Edits to a helical minibinder against SpoIIID

The starting design was an 80-residue minibinder modelled with both of its helices lying against SpoIIID, a bacterial transcriptional regulator of sporulation. Nothing was tested at the bench, so all structures and outcomes here are computed predictions.

Target sequence: MQDYIEQRVVEIGKYILATRATVRQVARFFGVSKSTVHKDVTDRLPRINQKMAKEVKKVLEHNKAERHLRGGEATRQKFLRLRQKST

Starting design: QPLISEDELDEMMDAEFRPERDALRARFEELTELANAGDPEAAEELRALIKEAYEFQKSINRKEDVLREEIREAQERARQ

Predicted structure:
Amino acid sequence: MQDYIEQRVVEIGKYILATRATVRQVARFFGVSKSTVHKDVTDRLPRINQKMAKEVKKVLEHNKAERHLRGGEATRQKFLRLRQKST
Amino acid sequence: QPLISEDELDEMMDAEFRPERDALRARFEELTELANAGDPEAAEELRALIKEAYEFQKSINRKEDVLREEIREAQERARQ
Repeated sequence: MQDYIEQRVVEIGKYILATRATVRQVARFFGVSKSTVHKDVTDRLPRINQKMAKEVKKVLEHNKAERHLRGGEATRQKFLRLRQKST
Repeated sequence: QPLISEDELDEMMDAEFRPERDALRARFEELTELANAGDPEAAEELRALIKEAYEFQKSINRKEDVLREEIREAQERARQ
């Protein structure tokens, strides 16, 4: 049981670093809840590999910031295109 | 009164992409085991799979953005 959890936590970390996946995407990919992913990378991963945990945190913060920026202008442009298309 | 809750949207997105996601996960797990055992071909295939996974996740994000806008428009129309 302990080895399984540690293995999952490390694999989640490696996957995030390699793919830039969001917490939601990771949860779906590994078949666990978003809460479990968050706990794995925030609480468990630092205890296993602190260096990896810091890099994963950078990716997740970048994803959060990027979603904010993308949501503004991109969403407005998509909205305008969809209105013309969906008569 | 949203036409679709966040949970319902999540399930719609999951159901649409689940077959491809499950296939990618299975390949990821297999190639990761082989690469950890020292198989150099598996390590190279894993790099290619990562590129596929990245493109897959981008397509999910694009589809979700479009769907959220359609839902928002439908909600505004329903309020008139």

Residues below belong to the binder unless assigned to the target. On helix 1, D14 formed a salt bridge with target R28, while R21, R25 and F28 gathered around target F29 and F30. On helix 2, I50 and Y54 rested on target A18 and T19, and Q57 and N61 made hydrogen bonds. Farther along, D65 paired with target R70 and R72 lay against target F79.

The first mutant carried R21H, N61F, V66I and E73D. R21 had leaned on target R28 and F29, N61 had hydrogen-bonded to target Q25, and the other two had no stable partner. It scored below the starting design and yielded no reliable bound structure. Shortening the arginine or removing the amide may have contributed, but the edits could not be separated.

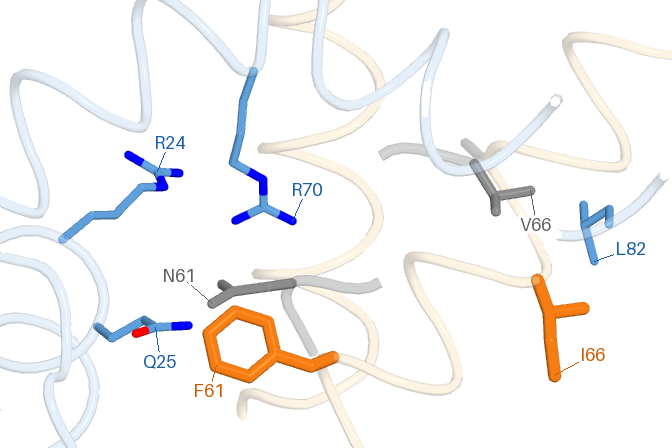
N61F and V66I are shown with target R24, Q25, R70 and L82, with old side chains in gray, new ones in orange and target residues in blue. Dashes in these pictures mark polar contacts in a single prediction; only those that persist from model to model count as bonds in the text.

The second mutant combined L24N, A53F, D65E and E70L. L24 had grazed target F29, A53 had grazed target Y15 and T19, D65 had paired with target R70, and E70 was free. The set was predicted to be deleterious, and its placement was uncertain. A polar amide may suit the aromatic patch poorly, or phenylalanine may have crowded a space that held alanine.

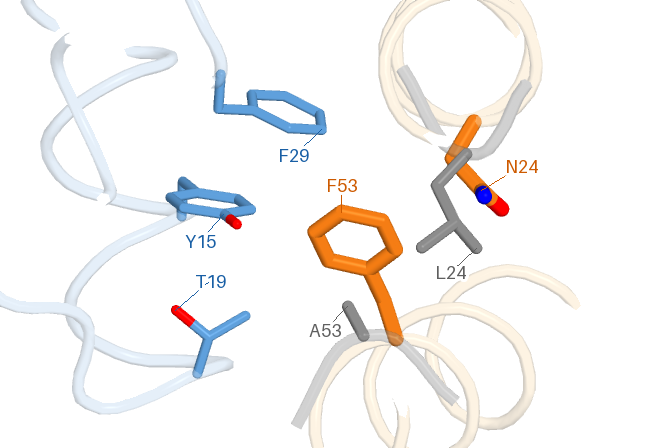
A53F and L24N are shown with target Y15, T19 and F29.

K51A, A53I and R72I came next, all on helix 2. K51 had no lasting contact, A53 sat lightly by target Y15 and T19, and R72 lay on target F79. This mutant was superior by the score and became the best design so far. I53 packed against target Y15 and F29, I72 met target F79 and L82, and A51 stayed free. The binder shifted, giving R25 a hydrogen bond to the backbone of target F30 and bringing E29 and T32 onto target E11 and K14. F28 left target F29, and D65 lost its salt bridge. The isoleucines probably supplied well-fitting nonpolar surface to two hydrophobic patches.

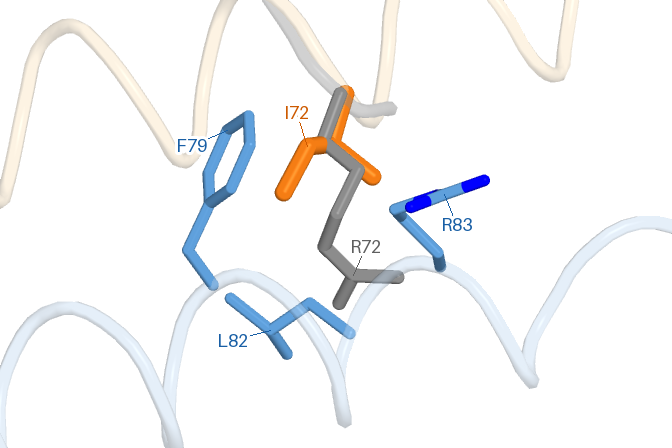
R72I is shown with target F79, L82 and R83, with the old binder laid onto the new pose.

The fourth mutant introduced R25K, Y54K, F56L and I72E. R25 had hydrogen-bonded to the backbone of target F29 and F30, I72 had covered target F79 and L82, and neither aromatic residue had a steady partner. It scored below the best design so far. In an altered pose, K25 kept the packing without the hydrogen bonds, E72 lost contact, and K54 reached target T19. Lysine offers fewer hydrogen-bond donors than arginine, and glutamate is a poor match for a greasy patch, so either could have been responsible.

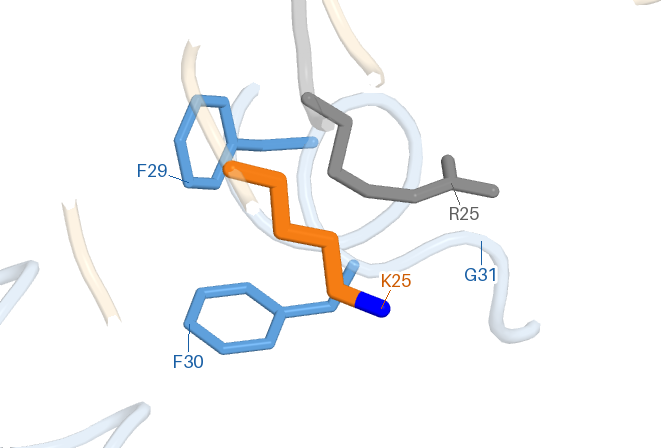
R25K is shown with target F29, F30 and G31.

E29Q, N36A, Q57L and D65E replaced one residue packed on target E11 and three with only light contacts: N36 with target K14, Q57 with target Y15, Q25 and F29, and D65 with target T75. The prediction was deleterious. L57 settled on target Q25, but Q29 loosened and positions 36 and 65 disengaged. As the binder moved, T32 left target K14 and I72 left target L82, and these scattered losses probably outweighed the gain.

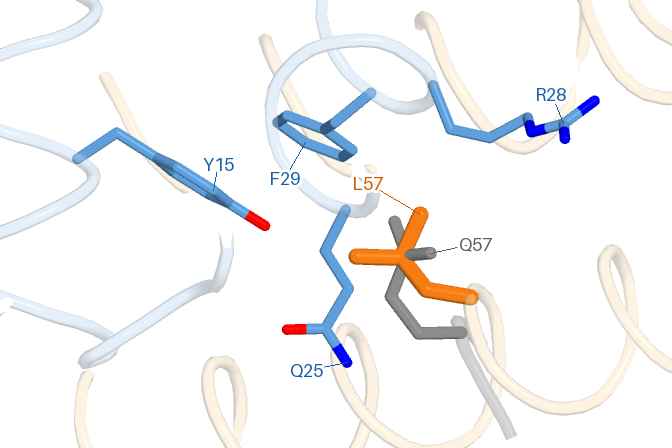
Q57L is shown with target Y15, Q25, R28 and F29.

The sixth mutant bore D10E, M13L, E29I and Q57K. D10 and M13 had no steady contacts at this stage, E29 lay on target E11, and Q57 brushed target Y15, Q25 and F29. The combination was predicted to be strongly beneficial and was carried forward. E10 formed salt bridges with target R24 and R28, L13 grazed target R28, and I29 packed on target E11. K57 hydrogen-bonded to the backbone of target T19 and lay along target Q25, while I50 left target T19 as the pose changed. The longer acid plausibly reached the arginines more easily, and isoleucine removed a negative charge beside a target glutamate, although no edit was isolated.

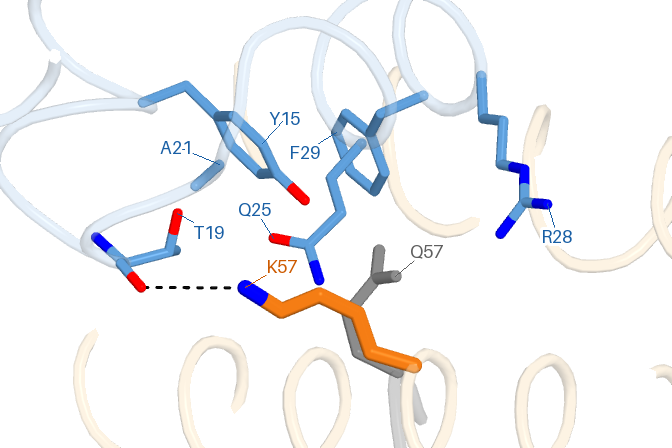
Q57K is shown with target Y15, T19, A21, Q25, R28 and F29.

R25H, I60V and E64D each shortened a side chain. R25 had bonded to the backbone of target F29 and F30, I60 had brushed target R28, and E64 had paired with target R24 and R28. The mutant scored far below the best design so far. The pose moved, yet D64 kept both salt bridges and V60 packed on target R28. H25 stayed on the phenylalanines without the backbone hydrogen bonds, the likeliest source of the decline.

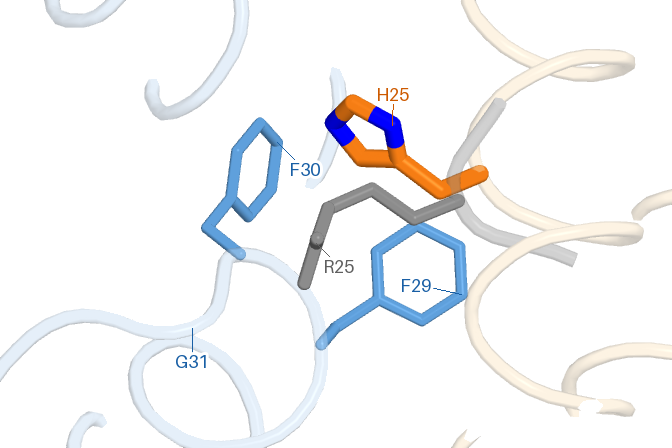
R25H is shown with target F29, F30 and G31.

In the eighth mutant, L13Y, I29R and F56V altered residues that lay near target R28, on target E11 and near target F29, respectively. It was markedly inferior by the score, with no dependable pose. Arginine might have been expected to pair with the glutamate, but any such benefit did not rescue this combination.

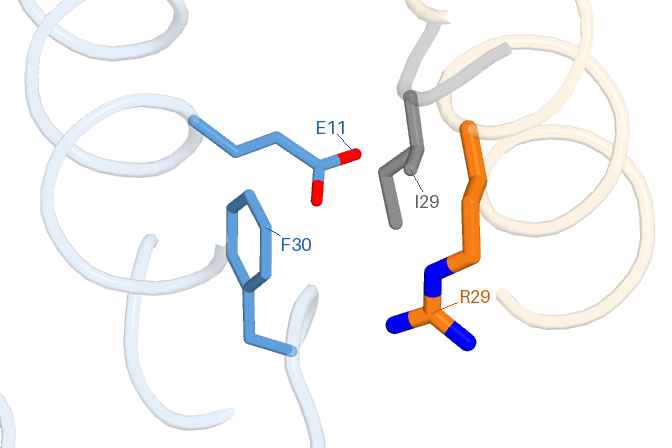
I29R is shown with target E11 and F30.

E10K, I29L, N36H and E69L followed. E10 had bridged target R24 and R28, I29 had packed on target E11, N36 had grazed target K14, and E69 was unengaged. These edits were predicted to be strongly deleterious, and the binder could not be placed with confidence. A positive charge facing two arginines was the most evident liability.

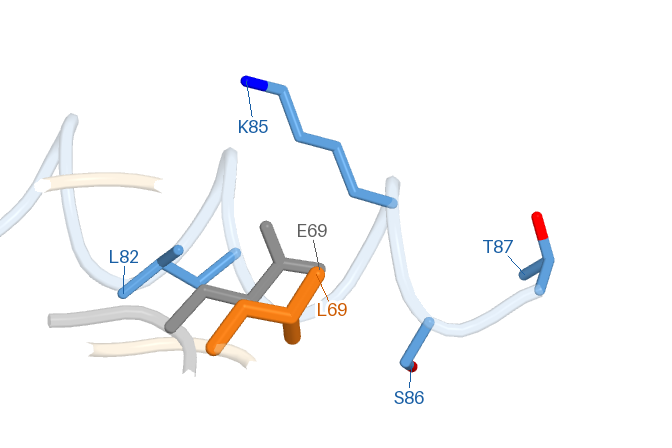
E69L is shown with target L82, K85, S86 and T87.

The tenth mutant contained F28I, E64M and D65I. F28 had rested on target K14 and Y15, E64 had paired with target R24 and R28, and D65 had no fixed partner. It scored far below the best design so far and gave no trustworthy complex. Removing both an aromatic ring and an acid probably undermined the interface on both helices.

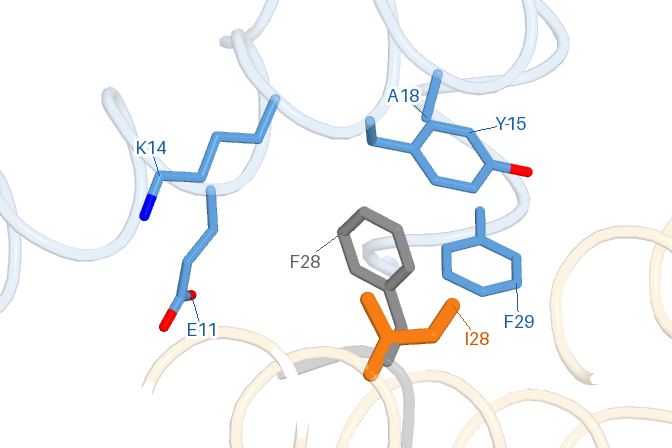
F28I is shown with target E11, K14, Y15, A18 and F29, with the mutant laid onto the earlier design's pose.

Y54H and N61D were then tried together. Y54 had packed on target T19 and hydrogen-bonded to its backbone, while N61 had skimmed target R28. The pair was predicted to be beneficial and became the best design so far. H54 had no steady contact, and D61 lightly touched target Q25 and R28. Extra negative charge near the arginine may have helped, but the contacts alone did not explain the gain.

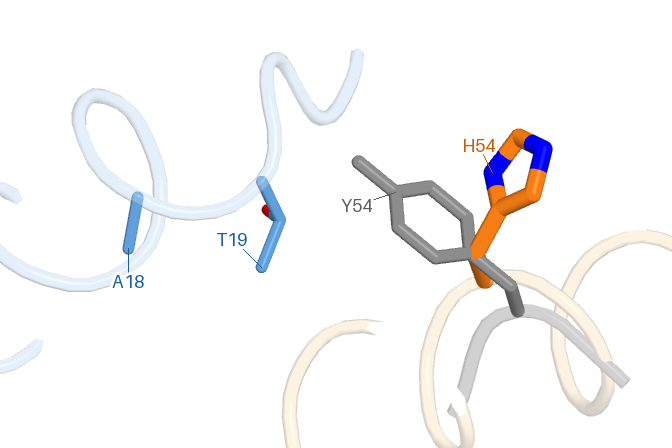
Y54H is shown with target A18 and T19.

The twelfth mutant combined R25H with I60T and A78L. R25 had held the backbone of target F29 and F30, I60 now packed on target R28, and A78 was free. It was inferior by the score. H25 again lacked the hydrogen bonds, T60 made only slight contact, and L78 found no partner. Those losses apparently outweighed the easing of a like-charge approach between E33 and target E11.

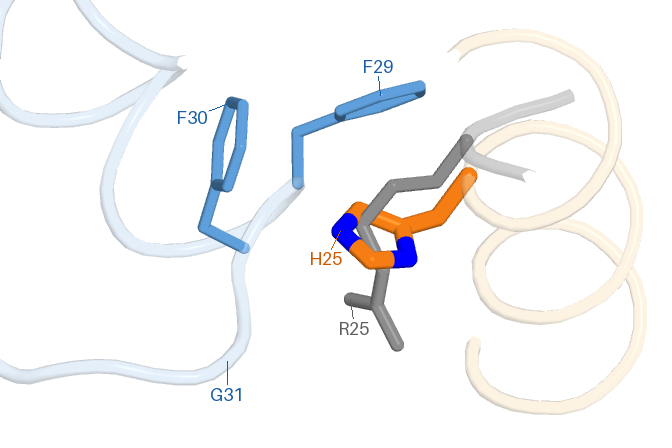
R25H is shown with target F29, F30 and G31.

F56Q, R68A and E76K changed two residues that grazed target F29 and S86, along with R68, which sat close to the similarly charged target R24. The mutant scored far below the best design so far. Q56 and K76 disengaged, and A68 brushed target T75. In a shifted pose, E6 paired with target R76, but R25 lost its bond to target F30 and D65 lost a salt bridge with target K78. The rearrangement seemed to cost more than removing the repulsion returned.

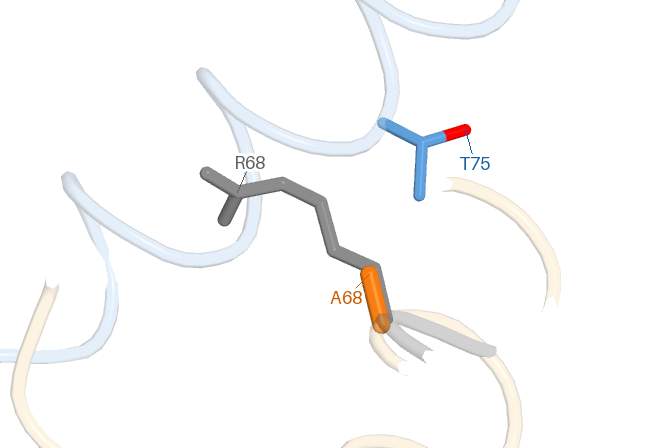
R68A is shown with target T75, with the old binder laid onto the new pose.

R25A and I60V trimmed the arginine bonded to target F29 and F30 and the isoleucine lying on target R28. The predicted effect was strongly deleterious. V60 kept its packing, whereas A25 retained only a contact with target F29, and D65 parted from target K78. Lysine, histidine and alanine had all failed to reproduce the backbone hydrogen bonds, which pointed to a need for arginine's reach and guanidinium group, although position 25 was never changed alone.

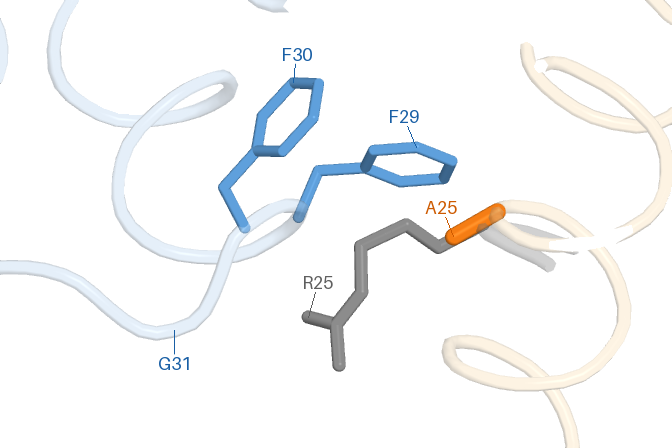
R25A is shown with target F29, F30 and G31.

The fifteenth mutant carried E10P, E33A, E64I and I72V. E10 and E64 had both paired with target R24 and R28, E33 had sat near target E11, and I72 had packed on target L82. It was greatly inferior by the score and had no reliable pose. Both acids serving the arginine pair were gone, and proline may also have disturbed helix 1.

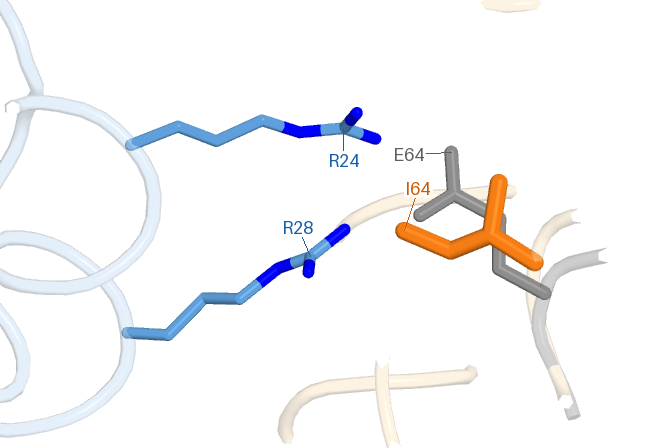
E64I is shown with target R24 and R28, with the mutant laid onto the earlier design's pose.

E6D and R27E changed two helix 1 residues with no steady target contact. They were predicted to be strongly deleterious, and the bound arrangement became uncertain. Direct contacts offered no explanation, though an effect on the binder's own helix or overall charge was possible.

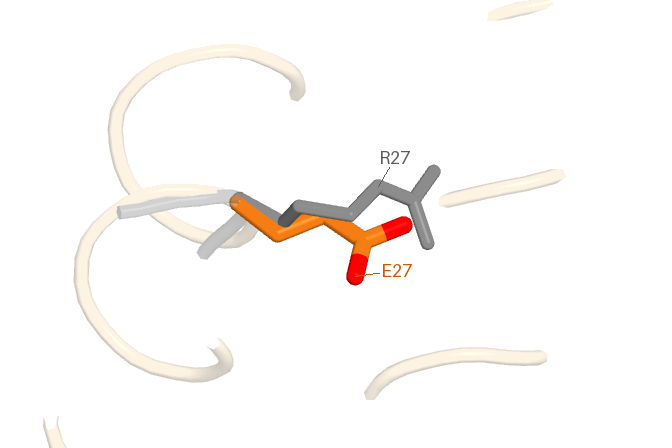
R27E is shown with the mutant laid onto the earlier design's pose, where no target residue is close enough to be drawn.

The best design overall was the eleventh mutant, which accumulated D10E, M13L, E29I, K51A, A53I, Y54H, Q57K, N61D and R72I. It scored far above the starting design, and its interface was predicted with confidence.

Final design: QPLISEDELEEMLDAEFRPERDALRARFIELTELANAGDPEAAEELRALIAEIHEFKKSIDRKEDVLREEIIEAQERARQ

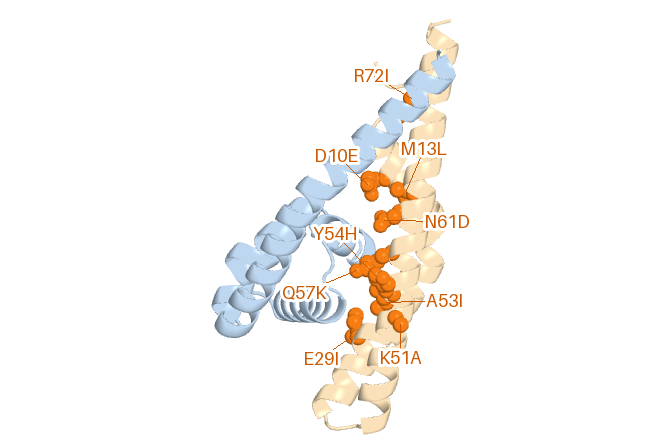
The whole final complex is shown with the target in pale blue, the binder in pale orange and side chains that differ from the start as orange spheres.

Although the edits were judged only in groups, the predictions favored a consistent chemistry. Target R24 and R28 were best met by glutamates at binder positions 10 and 64, and target F29 and F30 by an arginine at 25 that both packed and bonded to their backbone. The surface around target Y15, A18 and F29 suited nonpolar side chains: leucine at 24, phenylalanine at 28 and isoleucines at 50 and 53. Isoleucine also served at 29, 60 and 72, against target E11, R28 and L82. K57 supplied a hydrogen bond to the backbone of target T19, and D65 and E73 paired with target K78 and K85. The predictions argued against replacing R25, removing or reversing the charges facing the arginine pair, putting an acid at 72, and assuming that residues without target contacts can be changed freely.